The target is the head-tail adaptor of Streptococcus prophage LambdaSa04.

Target sequence: MKIAPLSKRVFFEKRVIVKDAIGNESSQWQQLFSRWCSCKVLLETEGTTTVMVKNIHQLRFTLRYDSSIRELDSQTTRLRFEDKFYNIKAIDSLTYPQEIILIDATEEVQYANN

Starting antibody Fv, with VH and VL each numbered sequentially: VH: QVQLQESGPGLVKPSETLSLTCTVSGFSVSSYDLHWVRQAPGKGLEWLGVIEESGGTHYNTPFTSRLTISVDTSKNQFSLKLSSVTAADTAVYYCARDDLSPFDHWGQGTLVTVSS VL: EIVLTQSPDFQSVTPKEKVTITCRASQSVYSDLHWYQQKPDQSPKLLIKHATTLESGIPSRFSGSGSGTDFTLTINSLEAEDAATYYCQQGESDPNTFGQGTKLEIK

Folding the sequences together gives this model.
């Protein structure tokens, strides 16, 4: 089975919480590293209607196996790809062990509809 | 302070292998993506390839069959081997550090001449 | 492969004037476009990263703008030390590519 060339660049960022002198909290994103990847849009071909309902794009990133990626905290790490930000939904390091990591991520959008 | 320095033979015979080493200081070779770029005399910059901090490599298309980039973490060095060279491979060769895409630090460059 | 085309190839300029150099990509590189200065017999030096961000230690007369396919490097009051060749570079897509260069000379 041929795997798409890892020809695109994705940047990993970690959320850091900072507190000012009066106790107000805010989030800051701190750059971690970048990796080469390939990327596939997860539209309705997998049965999801998320893109259609909320105009949200879901992507699957294919990366070379890397223990730093496997051990990321997906709740505090986001991806920057092609000038957009994506929230990590799943990291799969087990289907192709020691060879490939798959990351499913959803485009970060501001509150669009209630 | 971040420094990169290329070293290796300045003259290589056609059909042989060009071999260069980049010695770095002020950072670890295992912490950054590291690139080779060359510039033929009087010409522009040509990207050759990269070794990622994770150990993965990517080579520019014309060089995929001839180029090998490797790292030696114990010496804090990374290297380039370009096989089957011709006069067209005569250039100044630079090593460079990738800081989340841009090349923020470069070596001084070393001229390699391919001549019989 | 993404081709970066710079304009002009060469420009002779008067000190204190504003200089504009363009870089056009054959397909979108988003904001992953960087500018370098290379003086004779020297290695390239990073000026602008991610299209618009000035690298630390670079004089504020340099600025970058653009996104997608059209990018501009501007020198707002040329000084004699700015005579050099300027390159754009994209890191968005493998392989990384450079523009052909723009040479600036002082009149």
């Amino acid at each position: 089975m041929k795997i798409a060339p890892l020809s695109k660049r994705v940047f990993f960022e970690k959320r850091v919480i900072v507190k000012d002198a009066i106790g107000n909290e805010s989030s800051q994103w701190q750059q971690l590293f970048s990796r080469w990847c390939s990327c596939k849009v997860l539209l309705e071909t997998e049965g999801t209607t998320t893109v259609m309902v909320k105009n949200i794009h879901q992507l699957r990133f294919t990366l070379r196996y890397d223990s730093s990626i496997r051990e990321l905290d997906s709740q505090t790490t986001r991806l920057r790809f092609e000038d957009k930000f994506y929230n990590i939904k799943a990291i799969d390091s087990l289907t192709y062990p020691q060879e490939i990591i798959l990351i499913d991520a959803t485009e970060e959008v501001q509150y669009a509809n209630n | 302070q971040v420094q990169l320095q290329e070293s290796g033979p300045g003259l290589v015979k056609p059909s042989e292998t060009l071999s260069l080493t980049c010695t770095v200081s002020g950072f670890s070779v295992s912490s950054y993506d590291l690139h080779w770029v060359r510039q033929a005399p009087g010409k522009g910059l040509e990207w050759l390839g990269v070794i990622e901090e994770s150990g993965g490599t990517h080579y520019n298309t014309p060089f995929t069959s001839r180029l090998t980039i490797s790292v030696d973490t114990s010496k804090n060095q990374f290297s380039l081997k370009l096989s089957s060279v011709t006069a067209a491979d005569t250039a100044v060769y630079y090593c460079a550090r990738d800081d989340l895409s841009p090349f923020d630090h470069w070596g001084q460059g070393t001229l390699v001449t391919v001549s019989s | 492969e993404i081709v970066l085309t710079q304009s002009p190839d060469f420009q002779s300029v008067t000190p204190k004037e504003k200089v504009t150099i363009t870089c056009r990509a054959s397909q979108s590189v988003y904001s992953d476009l960087h500018w370098y200065q290379q003086k004779p017999d020297q290695s390239p030096k990073l000026l602008i990263k991610h299209a618009t961000t000035l690298e630390s230690g670079i004089p504020s007369r340099f600025s970058g703008s653009g996104s997608g396919t059209d990018f501009t490097l501007t020198i707002n009051s040329l000084e004699a030390e700015d005579a050099a060749t300027y390159y754009c570079q994209q890191g968005e897509s493998d392989p990384n590519t450079f523009g052909q260069g723009t040479k600036l000379e002082i009149k």

All structures and changes in binding described here are computed by a prediction model, not measured in the lab.

The first mutant combines VL Ser31Thr, Asp94Tyr and Asn96Leu, and is predicted to bind far more weakly than the starting design, which remains the baseline. Originally, VL Ser31 hydrogen-bonds to target Asp83, VL Asp94 lies against target Ser7 and Trp36, and VL Asn96 grazes that tryptophan. A bulky tyrosine may crowd this patch, but the mutant cannot be placed reliably and no one mutation can be blamed.

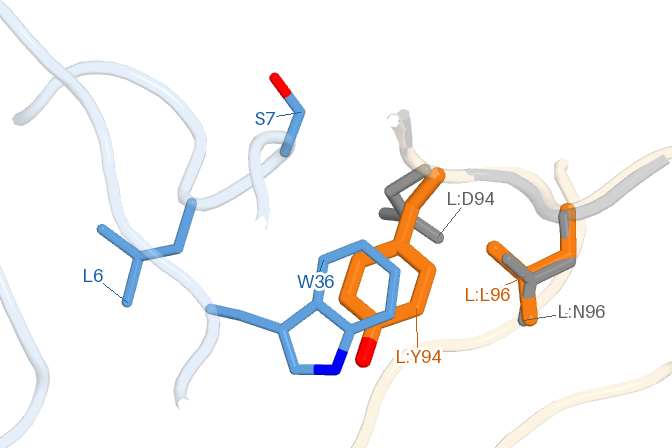
VL Asp94Tyr and Asn96Leu are overlaid on the baseline pose near target Ser7 and Trp36, with old side chains gray, new ones orange and target residues blue. Throughout, dashed lines are the polar contacts of just the one model drawn; some don't hold up in repeat predictions, and the text doesn't count them.

VH Asp33Tyr with His58Glu is far less likely to bind, by the model. The pair removes the salt bridge from VH Asp33 to target Arg9 and puts an acid where VH His58 rests on target Leu6 and Trp36. Either could be costly, though the new arrangement is uncertain.

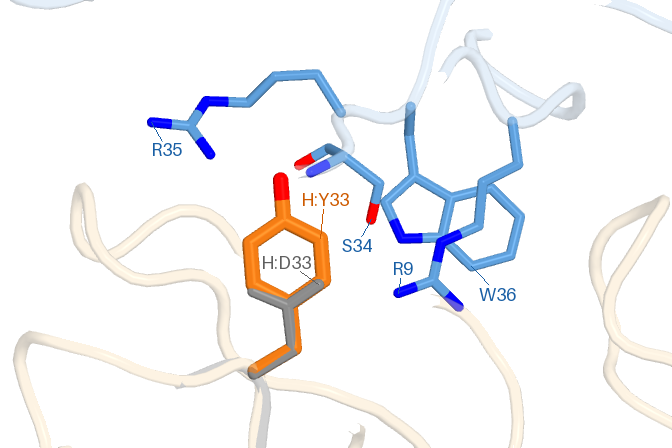
VH Asp33Tyr is overlaid on the baseline pose near target Arg9 and Trp36.

VL Gly91Trp, in CDR-L3, is predicted to bind more weakly. The glycine just reaches target Arg9 and Trp36. No dependable pose emerges for the mutant, but there may be too little room here for an indole ring.

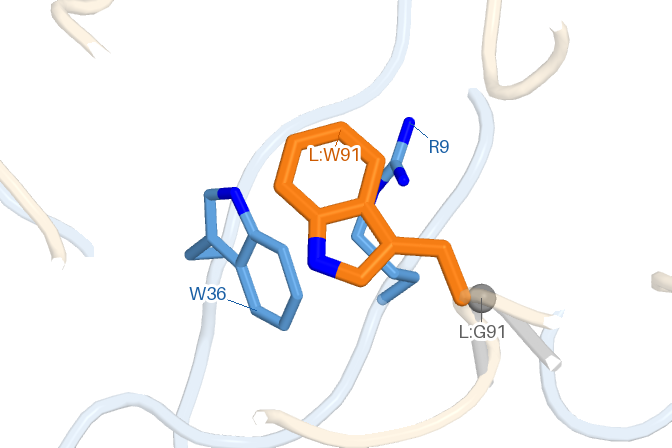
VL Gly91Trp is shown with target Arg9 and Trp36.

With VH Gly56Ser, in CDR-H2, the antibody is less likely to bind, by the model. The glycine only brushes target Arg64 and the serine's placement is unclear, so the contacts do not explain the loss.

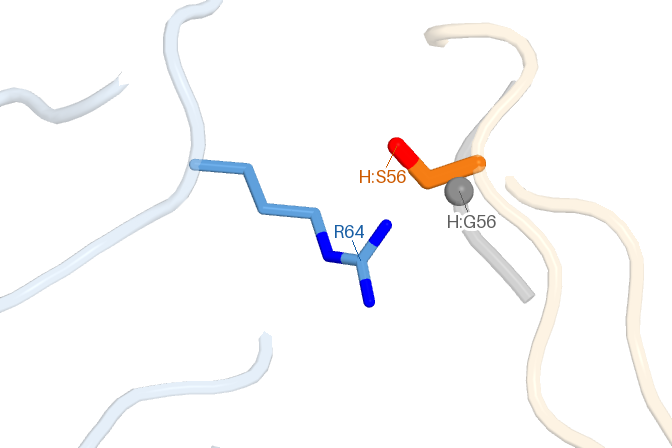
VH Gly56Ser is shown with target Arg64.

Combining VH Ser101Tyr with VL Tyr30Lys and Asp94Leu gives a mutant predicted to bind far more weakly. In the baseline, VH Ser101 sits against target Phe11, VL Tyr30 against target Glu82 and Asp83, and VL Asp94 against target Ser7 and Trp36. Lysine might seem to suit the acidic pair, but it gives up the ring's packing. The mutant's pose is unreliable, and the three effects cannot be separated.

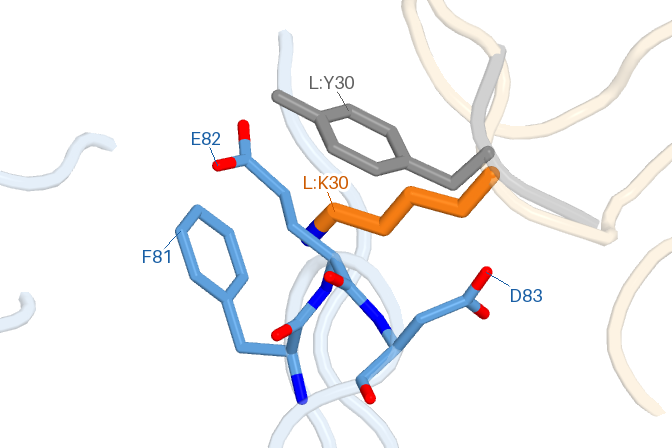
VL Tyr30Lys is overlaid on the baseline pose beside target Glu82 and Asp83.

VH Asp98Thr, in CDR-H3, is less likely to bind, by the model. VH Asp98 joins VH Asp33 in pairing with target Arg9. Neutral threonine cannot form that salt bridge, which probably accounts for the loss, although the mutant's geometry is uncertain.

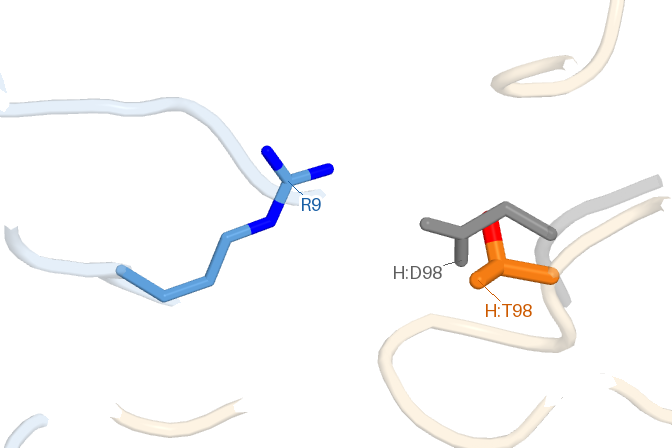
VH Asp98Thr is shown with target Arg9.

A mutant carrying VH Ser101Thr with VL Ser31Asn and Ser93Tyr is predicted to bind more weakly. All three serines give way to larger residues: the first at target Phe11, the second at target Asp83, and the third on the fringe of target Ser7, Lys8 and Trp36. Crowding or disturbed hydrogen bonds are plausible, but there is no trustworthy pose to decide between them.

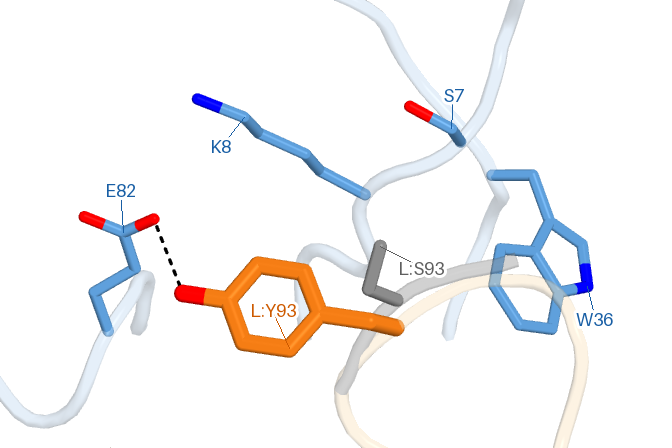
VL Ser93Tyr is shown with target Ser7, Lys8 and Trp36.

VH Ser54Ala with VL Asp94Leu is predicted to bind more tightly and becomes the baseline. VL Leu94 keeps the backbone hydrogen bond to target Ser7 and the packing against target Ser7 and Trp36, and a hydrocarbon probably suits the indole better than a carboxylate does. VH Ala54 stays peripheral, near target Asp66, while VH His58 loses its packing with target Leu6. Neither mutation is tested alone, so the credit belongs to the pair.

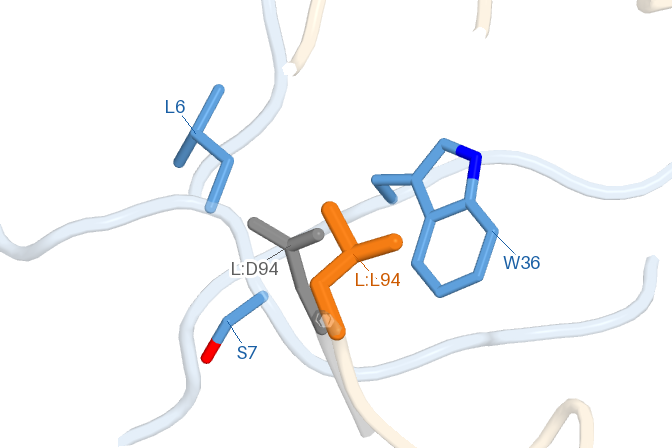
VL Asp94Leu is shown with target Leu6, Ser7 and Trp36.

VH Ser101Phe leaves the antibody far less likely to bind, by the model. The baseline serine fits against target Arg9 and Phe11, whereas the mutant has no well-defined pose. Although an aromatic neighbor might invite a second ring, the space appears to suit a small residue.

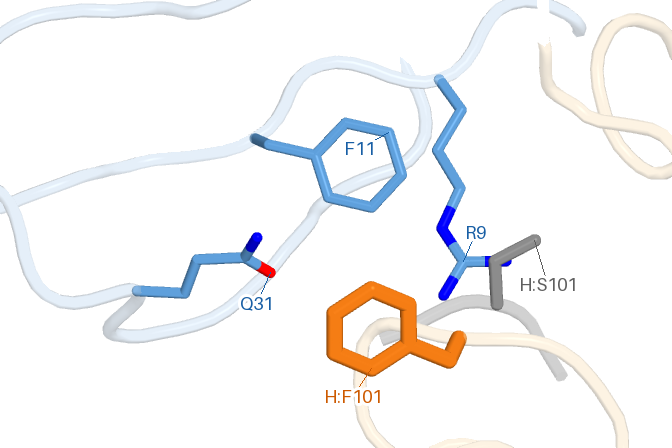
VH Ser101Phe is shown with target Arg9, Phe11 and Gln31.

VL Tyr30Phe, in CDR-L1, is predicted to bind about as tightly as the baseline and is not kept. The hydrogen bond to target Glu82 disappears, but the ring still lies on target Glu82 and Asp83. Packing therefore seems to matter more than the hydroxyl.

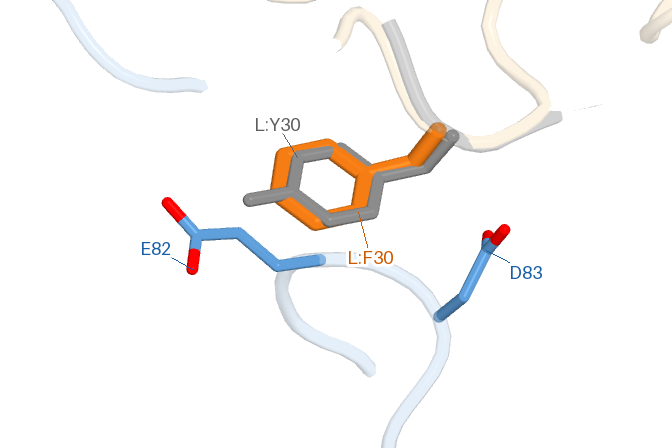
VL Tyr30Phe is shown with target Glu82 and Asp83.

VH Gly56Ser, made on the current baseline, is more likely to bind, by the model, and is carried forward. Serine packs against target Arg64, which glycine scarcely reaches. The same mutation is unfavorable without VH Ala54 and VL Leu94, so its value depends on context, perhaps on how the nearby alanine lets CDR-H2 settle.

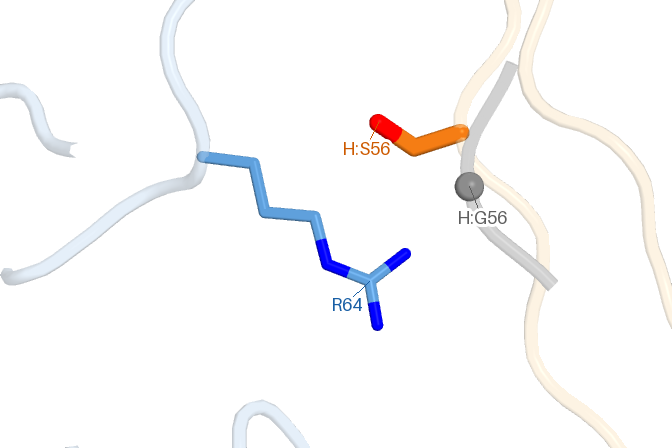
VH Gly56Ser is shown beside target Arg64.

The VL Glu92Tyr mutant is predicted to bind more tightly and takes over as the baseline. The glutamate holds a negative charge close to target Glu82. Tyrosine instead hydrogen-bonds to that acid and packs against it and target Lys8, preserving the backbone hydrogen bond to target Arg9. Relief of repulsion and the added contacts may both contribute.

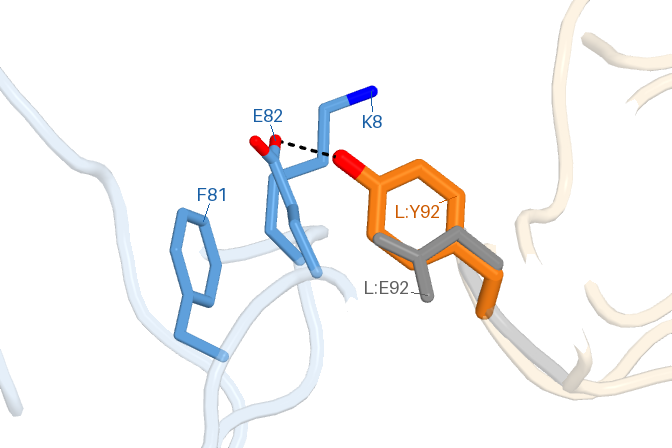
VL Glu92Tyr is shown with target Lys8 and Glu82.

VH His35Arg and Ser56Tyr, together with VL Tyr92Lys, make the antibody far less likely to bind, by the model. In the baseline, VH His35 skims target Trp36, VH Ser56 meets target Arg64, and VL Tyr92 contacts target Lys8 and Glu82. Two new positive charges may be unwelcome on this arginine-rich site, or the new ring may not fit. With no reliable pose, the cause stays open.

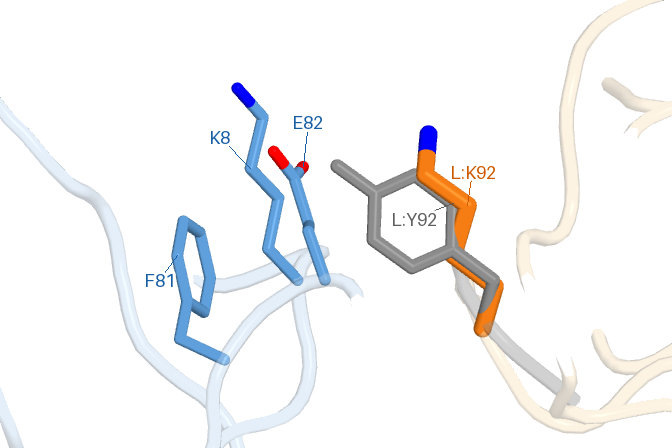
VL Tyr92Lys is shown with target Lys8 and Glu82.

VH His58Tyr with VL Tyr92Thr and Asn96Leu is predicted to bind more tightly, and all three mutations are retained. Where the histidine covers target Trp36, VH Tyr58 also reaches target Leu6 and Arg64. VL Leu96 gains a glancing contact with target Trp36, while VL Thr92 keeps only faint contacts with target Ser7, Lys8 and Arg9. Elsewhere, VH Glu52 trades a salt bridge with target Arg35 for packing, VH Asp33 loses a hydrogen bond to target Ser34, and VH Ser101 no longer packs against target Phe11. The broader aromatic contact may outweigh these losses, but its share is not isolated.

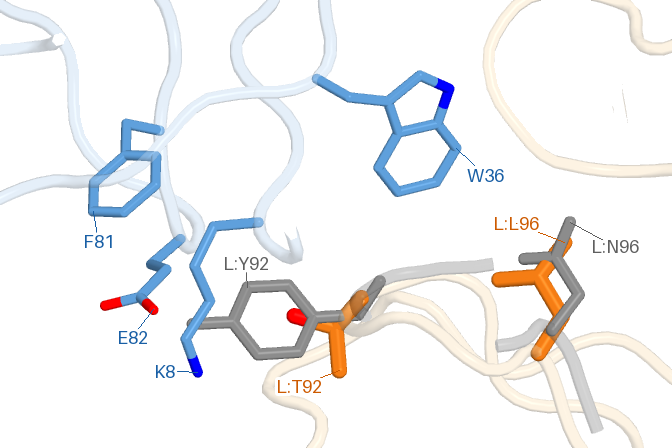
VL Tyr92Thr and Asn96Leu are shown with target Lys8, Trp36 and Glu82.

VH Leu100Asp, in CDR-H3, is about as likely to bind as the baseline, by the model, so leucine stays. Leucine lies across target Phe11, Gln31 and Phe33. Aspartate keeps the first two contacts and forms a salt bridge with target Arg80, while VH Glu53 picks up target Phe33. The gains seem to offset the lost hydrophobic contact.

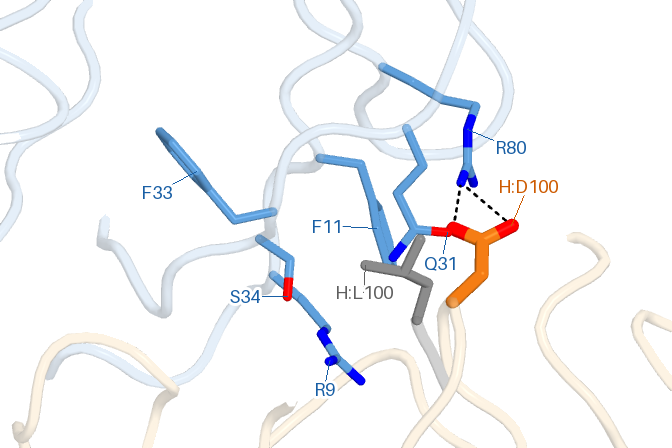
VH Leu100Asp is shown with target Phe11, Gln31, Phe33 and Arg80.

The best design carries VH Ser54Ala, Gly56Ser and His58Tyr with VL Glu92Thr, Asp94Leu and Asn96Leu. Its interface is modelled with confidence, and it is predicted to bind far more tightly than the starting design.

Final sequence: VH: QVQLQESGPGLVKPSETLSLTCTVSGFSVSSYDLHWVRQAPGKGLEWLGVIEEAGSTYYNTPFTSRLTISVDTSKNQFSLKLSSVTAADTAVYYCARDDLSPFDHWGQGTLVTVSS VL: EIVLTQSPDFQSVTPKEKVTITCRASQSVYSDLHWYQQKPDQSPKLLIKHATTLESGIPSRFSGSGSGTDFTLTINSLEAEDAATYYCQQGTSLPLTFGQGTKLEIK

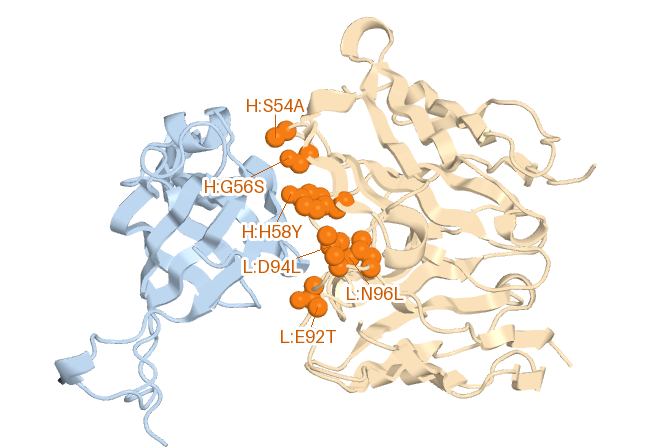
The final complex is shown with the target pale blue, the binder pale orange and the side chains that differ from the start as orange spheres.

The predictions favor a binder that meets this target's arginines with acids: VH Asp33 and Asp98 at target Arg9, and VH Glu53 at target Arg35. Around target Trp36, whose backbone hydrogen-bonds to VH Glu52, they favor aromatic and aliphatic side chains such as VH Tyr58 and VL Leu94, though each arrives with other mutations. At target Glu82 and Asp83, the preferred designs offer a ring at VL 30, a hydrogen-bonding serine at VL 31 and a neutral residue at VL 92. VH 100 accepts either leucine or aspartate, and serine at VH 56 helps only in a suitable background.

The predictions argue against removing the acids at target Arg9, leaving an acid beside target Glu82, and putting large rings at VL 91 or VH 101.